# Substitutions in an antibody against a bacterial S4 domain protein

The target was a bacterial RNA-binding S4 domain-containing protein. Its site combined helical surface with neighbouring loops and the C-terminal tail, and the binder was an antibody Fv.

Target sequence: MIRLGQFLKFANLAETGGMARELIAEGAVSVNGEKETRRGRQLHPGDVVTVRSGDQQVTETVDLSGEIDVPW

Starting design: VH: QVQLQQSGPRLVRPSQTLSLTCAISGDSITNRFLAWSWIRQSPSRGLEWLGRTFYRRSWLNDYAVSVKSRITVNPDTSRNQFTLQLNSVTPEDTALYYCARSFSFLDHFDIWGQGTLVTVSS VL: QSALTQPASVSGSPGQSITISCTGTSSDVGDLDEVSWYQQHPDKAPKVLLYEVSKRPSGVSSRFSGSKSGNTASLTISGLQAEDQADYHCSSDAVNEPTVFGGGTKLTVL

Backbone model:
């Protein structure tokens, strides 16, 4: 399974792992509609991740299909 | 089996552009889980990540702050390869240059090219 | 100045365990929970030994283990062997760049 901080990088919602860490710590990230502050939160296919910045937000659904050699 | 094969000139004069190529076999450069980086190594600075290219709905790039004004990393999907261009080189750019693969959500490099020693000298 | 500090050299005798440290020197590298370790023999490319602090890729000996405490990550090599003589590099994710490397540690096997 992919961790929340890794997913933010994978989905290009954060440019770096350090940016992902800061976004999560600041409370800008929600999983399935609830704020998540744990960078290590494990995600499952179908989970919905939202990142908020001011009046804007971006939502991405966890979909890791396609490649069998991904190290989960 | 995945392999990265480097090519390019080994001597470059100051103020010129350093250009290197990394050919990928066993993977597709458009694989959405992968990223393709250039890393260099010198005695004075050790290993130094320079930049990367990767495909996520469109081509994206990230560059190290220290070289951001001079670097370009370009994919070539038709040849399944990517290039490094570093402009306006000085002797401080003399280093052993590597290309390397990572997963785009992990920041470790699991496949490396063979290395190319590039000397910047008159 | 690297954001990650490693000792310049360490040494040990065959059969001993040794530890190489990697210490974060700024908030750029944070808690060091995405640290990787590489082994590099002379004239060879680095080879990844560990990622995510302690995870081993397939084919890497269990003699290599990793841990962290506070802002320091550690690589431990148990049952030291002659072929372990090499340079060892740590790396971490960061705020300003995807990856930063430590300065490297030369391991000598006596």
């Amino acid at each position: 399974m992919i961790r929340l901080g890794q997913f933010l990088k994978f989905a290009n919602l954060a440019e770096t792992g350090g940016m992902a860490r800061e976004l999560i710590a600041e409370g800008a990230v929600s999983v399935n509609g609830e704020k998540e502050t744990r960078r290590g939160r494990q995600l499952h296919p179908g989970d919905v991740v939202t990142v908020r910045s001011g009046d804007q937000q971006v939502t991405e659904t966890v979909d890791l299909s396609g490649e069998i050699d991904v190290p989960w | 089996q995945v392999q990265l094969q480097q090519s390019g000139p080994r001597l470059v004069r100051p103020s010129q552009t350093l250009s290197l190529t990394c050919a990928i076999s066993g993977d597709s450069i458009t694989n959405r889980f992968l990223a393709w980086s250039w890393i260099r190594q010198s005695p004075s600075r050790g290993l130094e990540w320079l930049g990367r290219t990767f495909y996520r709905r469109s081509w994206l790039n990230d560059y190290a702050v220290s070289v951001k004004s001079r670097i370009t990393v370009n994919p070539d999907t038709s040849r399944n390869q990517f290039t490094l261009q570093l402009n306006s080189v000085t002797p401080e750019d003399t280093a052993l240059y590597y290309c390397a693969r990572s997963f785009s959500f992990l920041d470790h490099f699991d496949i490396w090219g063979q290395g190319t020693l590039v000397t910047v000298s008159s | 100045q690297s954001a990650l500090t490693q000792p310049a050299s360490v040494s040990g005798s065959p059969g001993q365990s040794i530890t190489i440290s990697c210490t974060g020197t700024s908030s750029d590298v944070g808690d060091l929970d995405e640290v990787s370790w590489y082994q590099q023999h002379p004239d060879k490319a680095p080879k990844v030994l560990l990622y995510e602090v302690s995870k081993r890729p397939s084919g890497v000996s269990s003699r290599f283990s990793g841990s962290k405490s506070g802002n320091t990550a550690s690589l431990t090599i148990s049952g030291l062997q002659a072929e372990d003589q090499a340079d060892y590099h740590c790396s971490s994710d960061a705020v300003n760049e995807p990856t930063v490397f430590g300065g490297g540690t030369k391991l000598t096997v006596l």

All structures and outcomes here were computed predictions, untested by experiment. Residues are numbered sequentially along each chain, not by an antibody scheme.

At the start, heavy-chain F33 and F105 lay against a hydrophobic patch around target F10, V70 and W72. The light chain held the stretch around target T16 and G18, and acidic binder residues paired with target R3, K9 and R39.

Round 1. Changing F to T at heavy-chain position 105, E to N at light-chain 97 and P to T at light-chain 98 lowered predicted affinity. Heavy-chain F105 had nestled among target I2, Q6, F10, V70 and W72, while light-chain P98 rested on target T16, which light-chain E97 only grazed. The variant could not be placed reliably. Losing the large ring was a plausible cause, though not an isolated one.

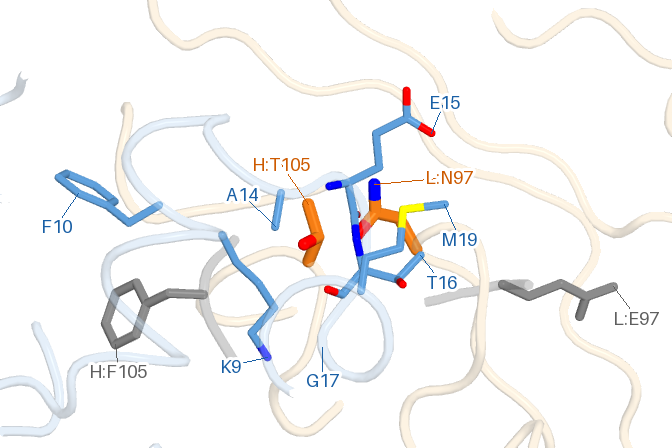
Heavy-chain F105T and light-chain E97N overlaid on the earlier pose near target K9, F10 and T16, with old side chains gray, new ones orange and target residues blue. Dashes in these pictures mark polar contacts in a single prediction; the description keeps to bonds found in a majority of the models.

Round 2. Under S to T at heavy-chain position 104 and A to L at light-chain 94, predicted affinity held about steady. Heavy-chain 104 stayed marginal, and light-chain 94 still bonded to target T16 and G18 through its backbone, which leucine could do as readily as alanine. Neither substitution was kept.

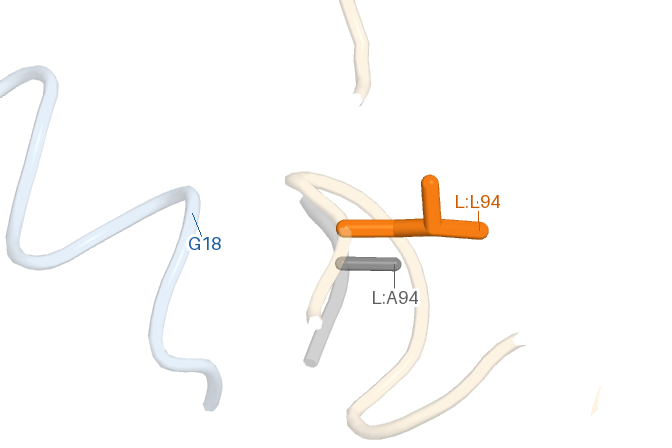
Light-chain A94L beside target G18.

Round 3. The effect of A to L at light-chain position 94 with V to I at light-chain 95 was weaker predicted binding than in the best design so far. Light-chain V95 had fitted against target G18 and E22, and no dependable complex emerged for the variant. Since the leucine had been tolerated before, enlarging both neighbours together may have crowded the loop.

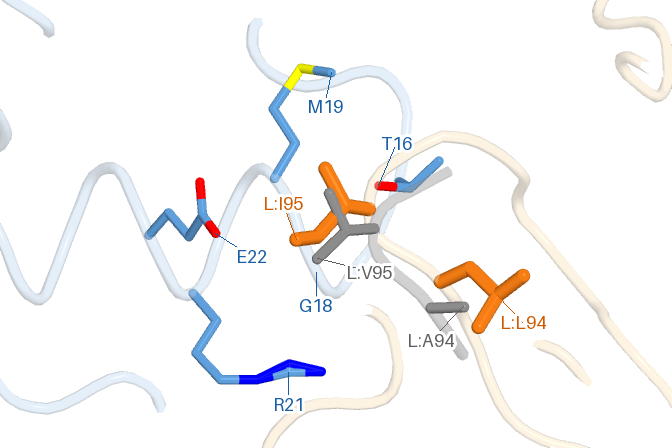
Light-chain A94L and V95I near target T16, G18 and E22.

Round 4. Replacing N with T at heavy-chain position 31 and F with R at heavy-chain 105 reduced expected affinity. The binding geometry became uncertain. Heavy-chain N31 had made no lasting contact, so the likelier cause was putting a charge where the phenylalanine had met hydrophobic surface.

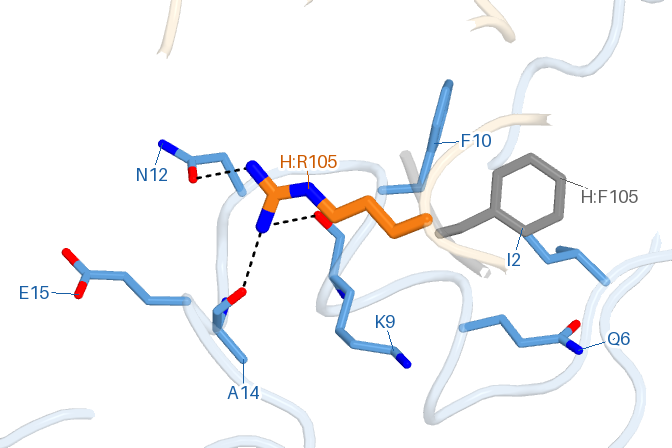
Heavy-chain F105R near target I2, Q6, K9 and F10.

Round 5. With F to R at heavy-chain position 54 and F to Y at heavy-chain 103, predicted affinity rose sharply. Heavy-chain F54 had lacked a steady partner, whereas arginine hydrogen-bonded to the backbone of target K9 and F10. The tyrosine preserved the old ring's contact with target P71, extended it to D69 and V70, and bonded to the D69 backbone. Both substitutions supplied donors suited to backbone carbonyls, so either could have contributed. This became the best design so far.

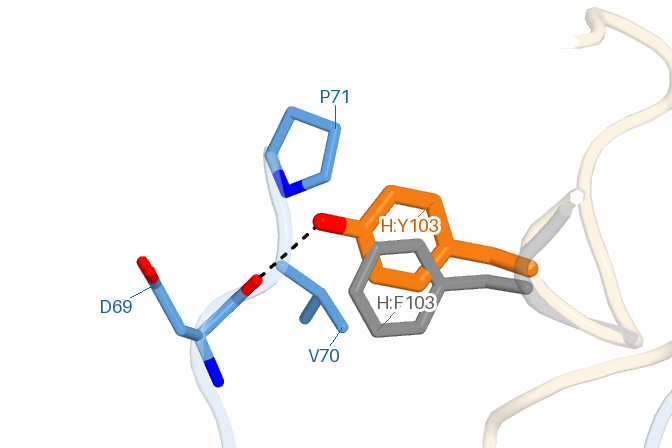
Heavy-chain F103Y beside target D69, V70 and P71.

Round 6. The effect of R to Q at heavy-chain position 54 and A to I at light-chain 94 was a fall in modelled affinity. The isoleucine retained the backbone bonds to target T16 and G18, but glutamine lost those to target K9 and F10. Although also a donor, it was probably too short to reach.

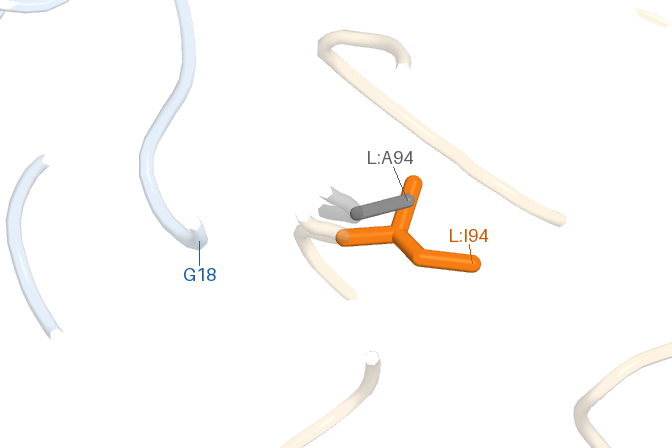
Light-chain A94I beside target G18.

Round 7. Changing R back to F at heavy-chain position 54, with R to S at heavy-chain 57, lowered predicted affinity. The phenylalanine merely brushed target N12 and could not replace the arginine's hydrogen bonds, while serine gave up a salt bridge to target E60. Either loss could have mattered.

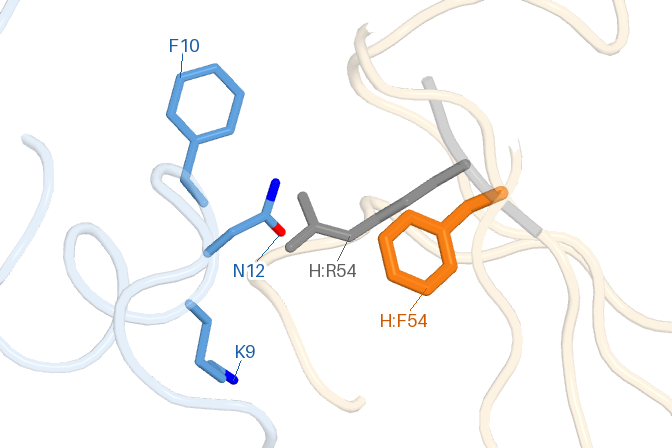
Heavy-chain R54F near target K9, F10 and N12.

Round 8. Under the heavy-chain substitutions R to Q at position 54, L to I at 60 and D to E at 107, computed affinity went down. The conservative changes preserved packing against target N12 and the salt bridge to target K9. Glutamine again found no stable partner, pointing to the missing arginine as the likely cost.

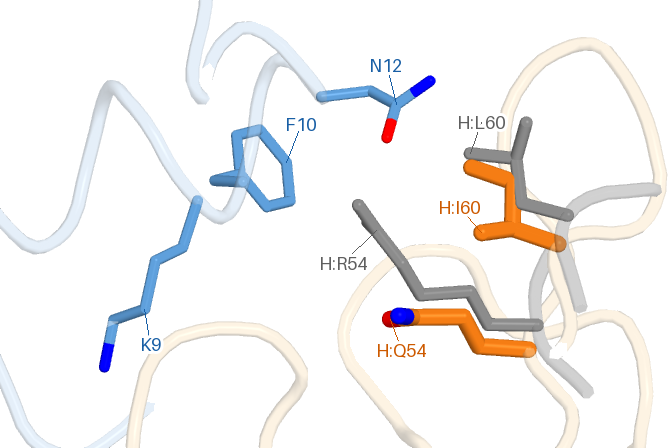
Heavy-chain R54Q and L60I near target K9, F10 and N12.

Round 9. The effect of L to E at heavy-chain position 60 and D to R at light-chain 93 was a large drop in predicted binding. The leucine had lain against target N12, and the aspartate had touched target G17 and paired with target R21. No trustworthy pose remained. Charge reversal beside a target arginine plausibly caused repulsion, although the new glutamate may also have hurt.

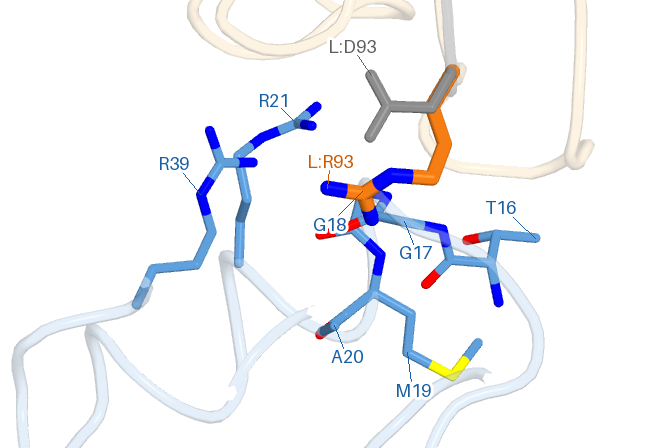
Light-chain D93R overlaid on the earlier pose near target G17, R21 and R39.

Round 10. Substituting F to V at heavy-chain position 33 and F to I at heavy-chain 105 greatly lowered expected affinity. Together the rings had covered target F10, L64, V70 and W72, and the variant had no reliable placement. Smaller branched side chains, though still hydrophobic, apparently could not cover that surface.

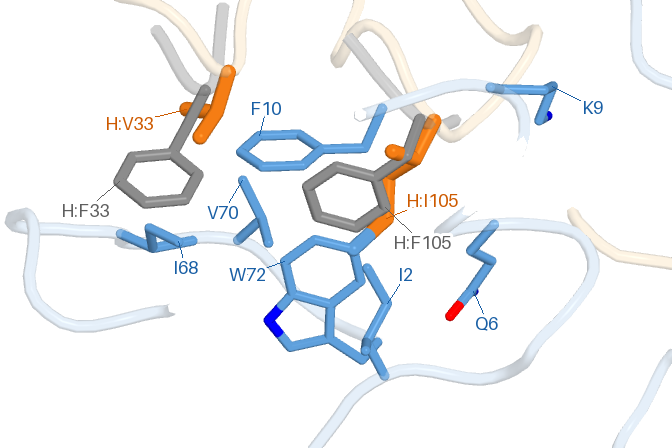
Heavy-chain F33V and F105I near target F10, V70 and W72.

Round 11. Under R to I at heavy-chain position 32, V to T at light-chain 95 and P to T at light-chain 98, predicted affinity fell steeply. The arginine had touched target F10 and bonded to the backbone of target D63 and S65. The valine had met target G18 and E22, and the proline target T16. With both chains disturbed and no credible complex to inspect, the loss could not be assigned to one substitution.

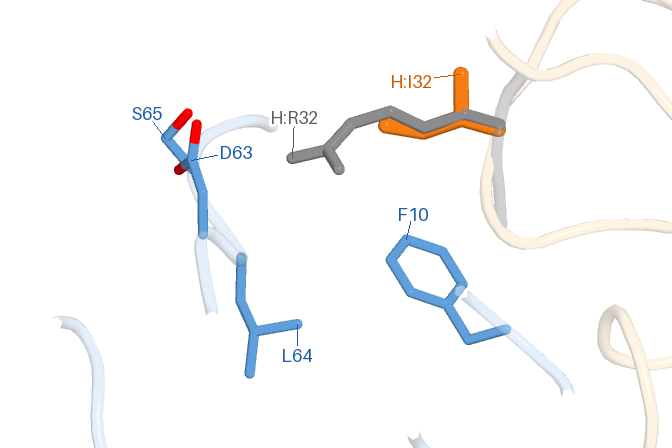
Heavy-chain R32I overlaid on the earlier pose near target F10, D63 and S65.

Round 12. The effect of R to I at heavy-chain position 56 and L to Y at heavy-chain 106 was weaker modelled binding. The arginine had bonded to the backbone of target F10 and A11 and paired with target E60, whereas isoleucine only skimmed F10. The tyrosine exchanged packing on target P71 for a hydrogen bond to its backbone. The new contacts seemingly did not repay those lost.

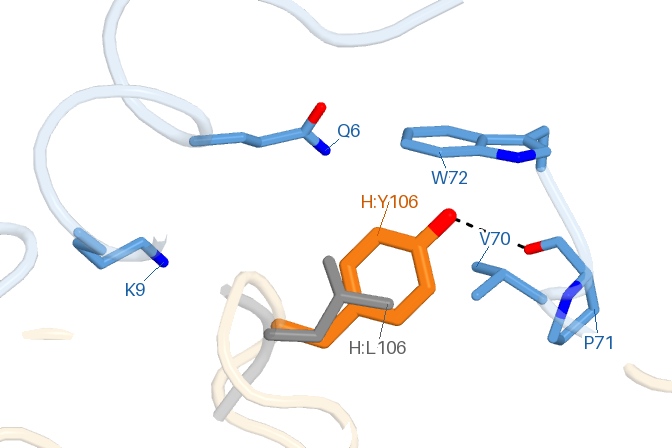
Heavy-chain L106Y near target V70, P71 and W72.

Round 13. Changing R to L at heavy-chain position 32, R to M at heavy-chain 56 and S to H at heavy-chain 104 left predicted affinity about the same. The leucine lost contact, methionine settled against target N12, and histidine against target F10. Heavy-chain R54 traded its bonds to the target backbone for one to target N12. New packing may have offset the polar losses, but the variant was not kept.

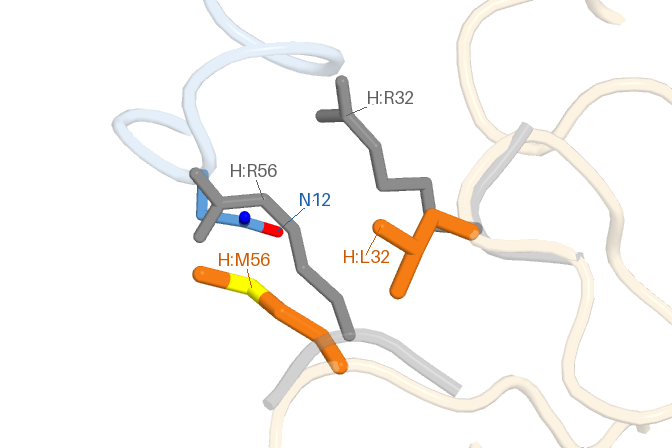
Heavy-chain R56M and R32L with target N12, the old binder overlaid on the new pose.

Round 14. Under A to D at light-chain position 94 and V to I at light-chain 95, predicted affinity went up. Both positions kept their partners among target T16, G18 and E22, while light-chain K55 gained a bond to the backbone of target W72. Isoleucine may have filled its space better, but the local contacts did not explain the gain. Both substitutions were carried forward.

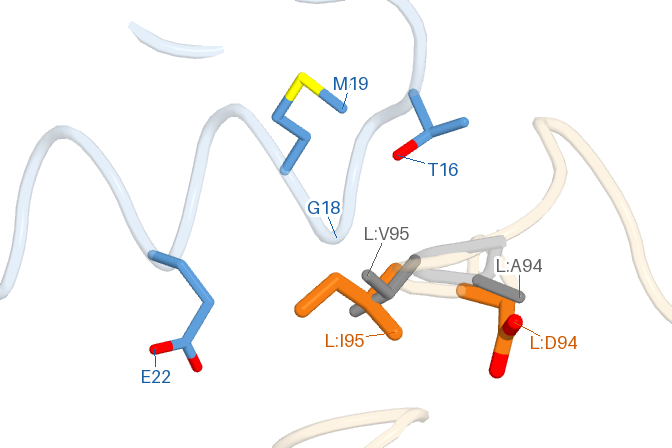
Light-chain A94D and V95I near target T16, G18, M19 and E22.

Round 15. The effect of T to S at heavy-chain position 30, R to F at heavy-chain 56 and D back to A at light-chain 94 was stronger predicted binding than in the best design so far. The serine made no steady contact, and alanine kept the same backbone bonds. Phenylalanine retained packing on target F10 and A11 without the salt bridge to target E60. A ring may have suited that nonpolar spot, though the contacts did not establish the cause. All three were kept.

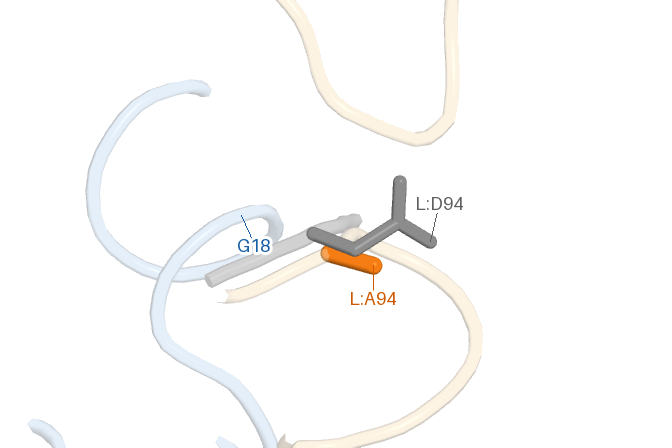
Light-chain D94A beside target G18.

The round 15 design was the best overall, with a confidently modelled interface and far better predicted binding than the start. It carried heavy-chain S30, R54, F56 and Y103 and light-chain I95.

Final design: VH: QVQLQQSGPRLVRPSQTLSLTCAISGDSISNRFLAWSWIRQSPSRGLEWLGRTRYFRSWLNDYAVSVKSRITVNPDTSRNQFTLQLNSVTPEDTALYYCARSYSFLDHFDIWGQGTLVTVSS VL: QSALTQPASVSGSPGQSITISCTGTSSDVGDLDEVSWYQQHPDKAPKVLLYEVSKRPSGVSSRFSGSKSGNTASLTISGLQAEDQADYHCSSDAINEPTVFGGGTKLTVL

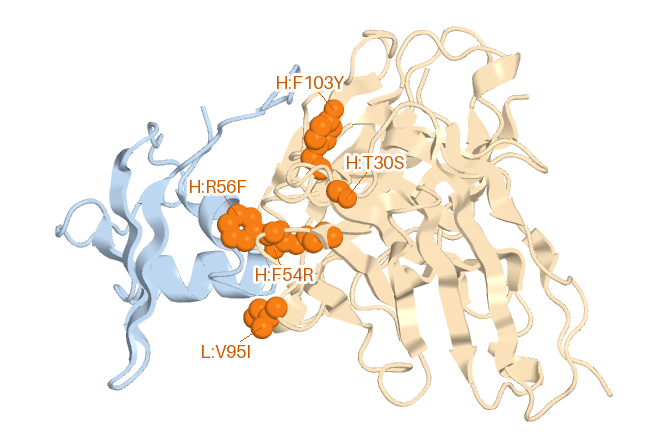
The final complex, with the target pale blue, the binder pale orange and side chains that differ from the start as orange spheres.

For this target, the predictions favored aromatic rings at heavy-chain 33 and 105 over the patch around target F10, with phenylalanine also suiting heavy-chain 56. They favored donors able to reach the target backbone, namely arginine at heavy-chain 54 and tyrosine at heavy-chain 103, although the tyrosine retained only its packing in the final model. Acidic side chains at heavy-chain 107 and light-chain 34, 52 and 93 matched the target's basic residues. Near target G18, the preferred pairing was a small alanine at light-chain 94 and a hydrophobic isoleucine at light-chain 95. The changes to avoid, all inferred from combined substitutions, were removing the central rings, replacing heavy-chain R54 or light-chain P98, making light-chain 93 positive, and placing bulky hydrophobic residues at light-chain 94 and 95 together.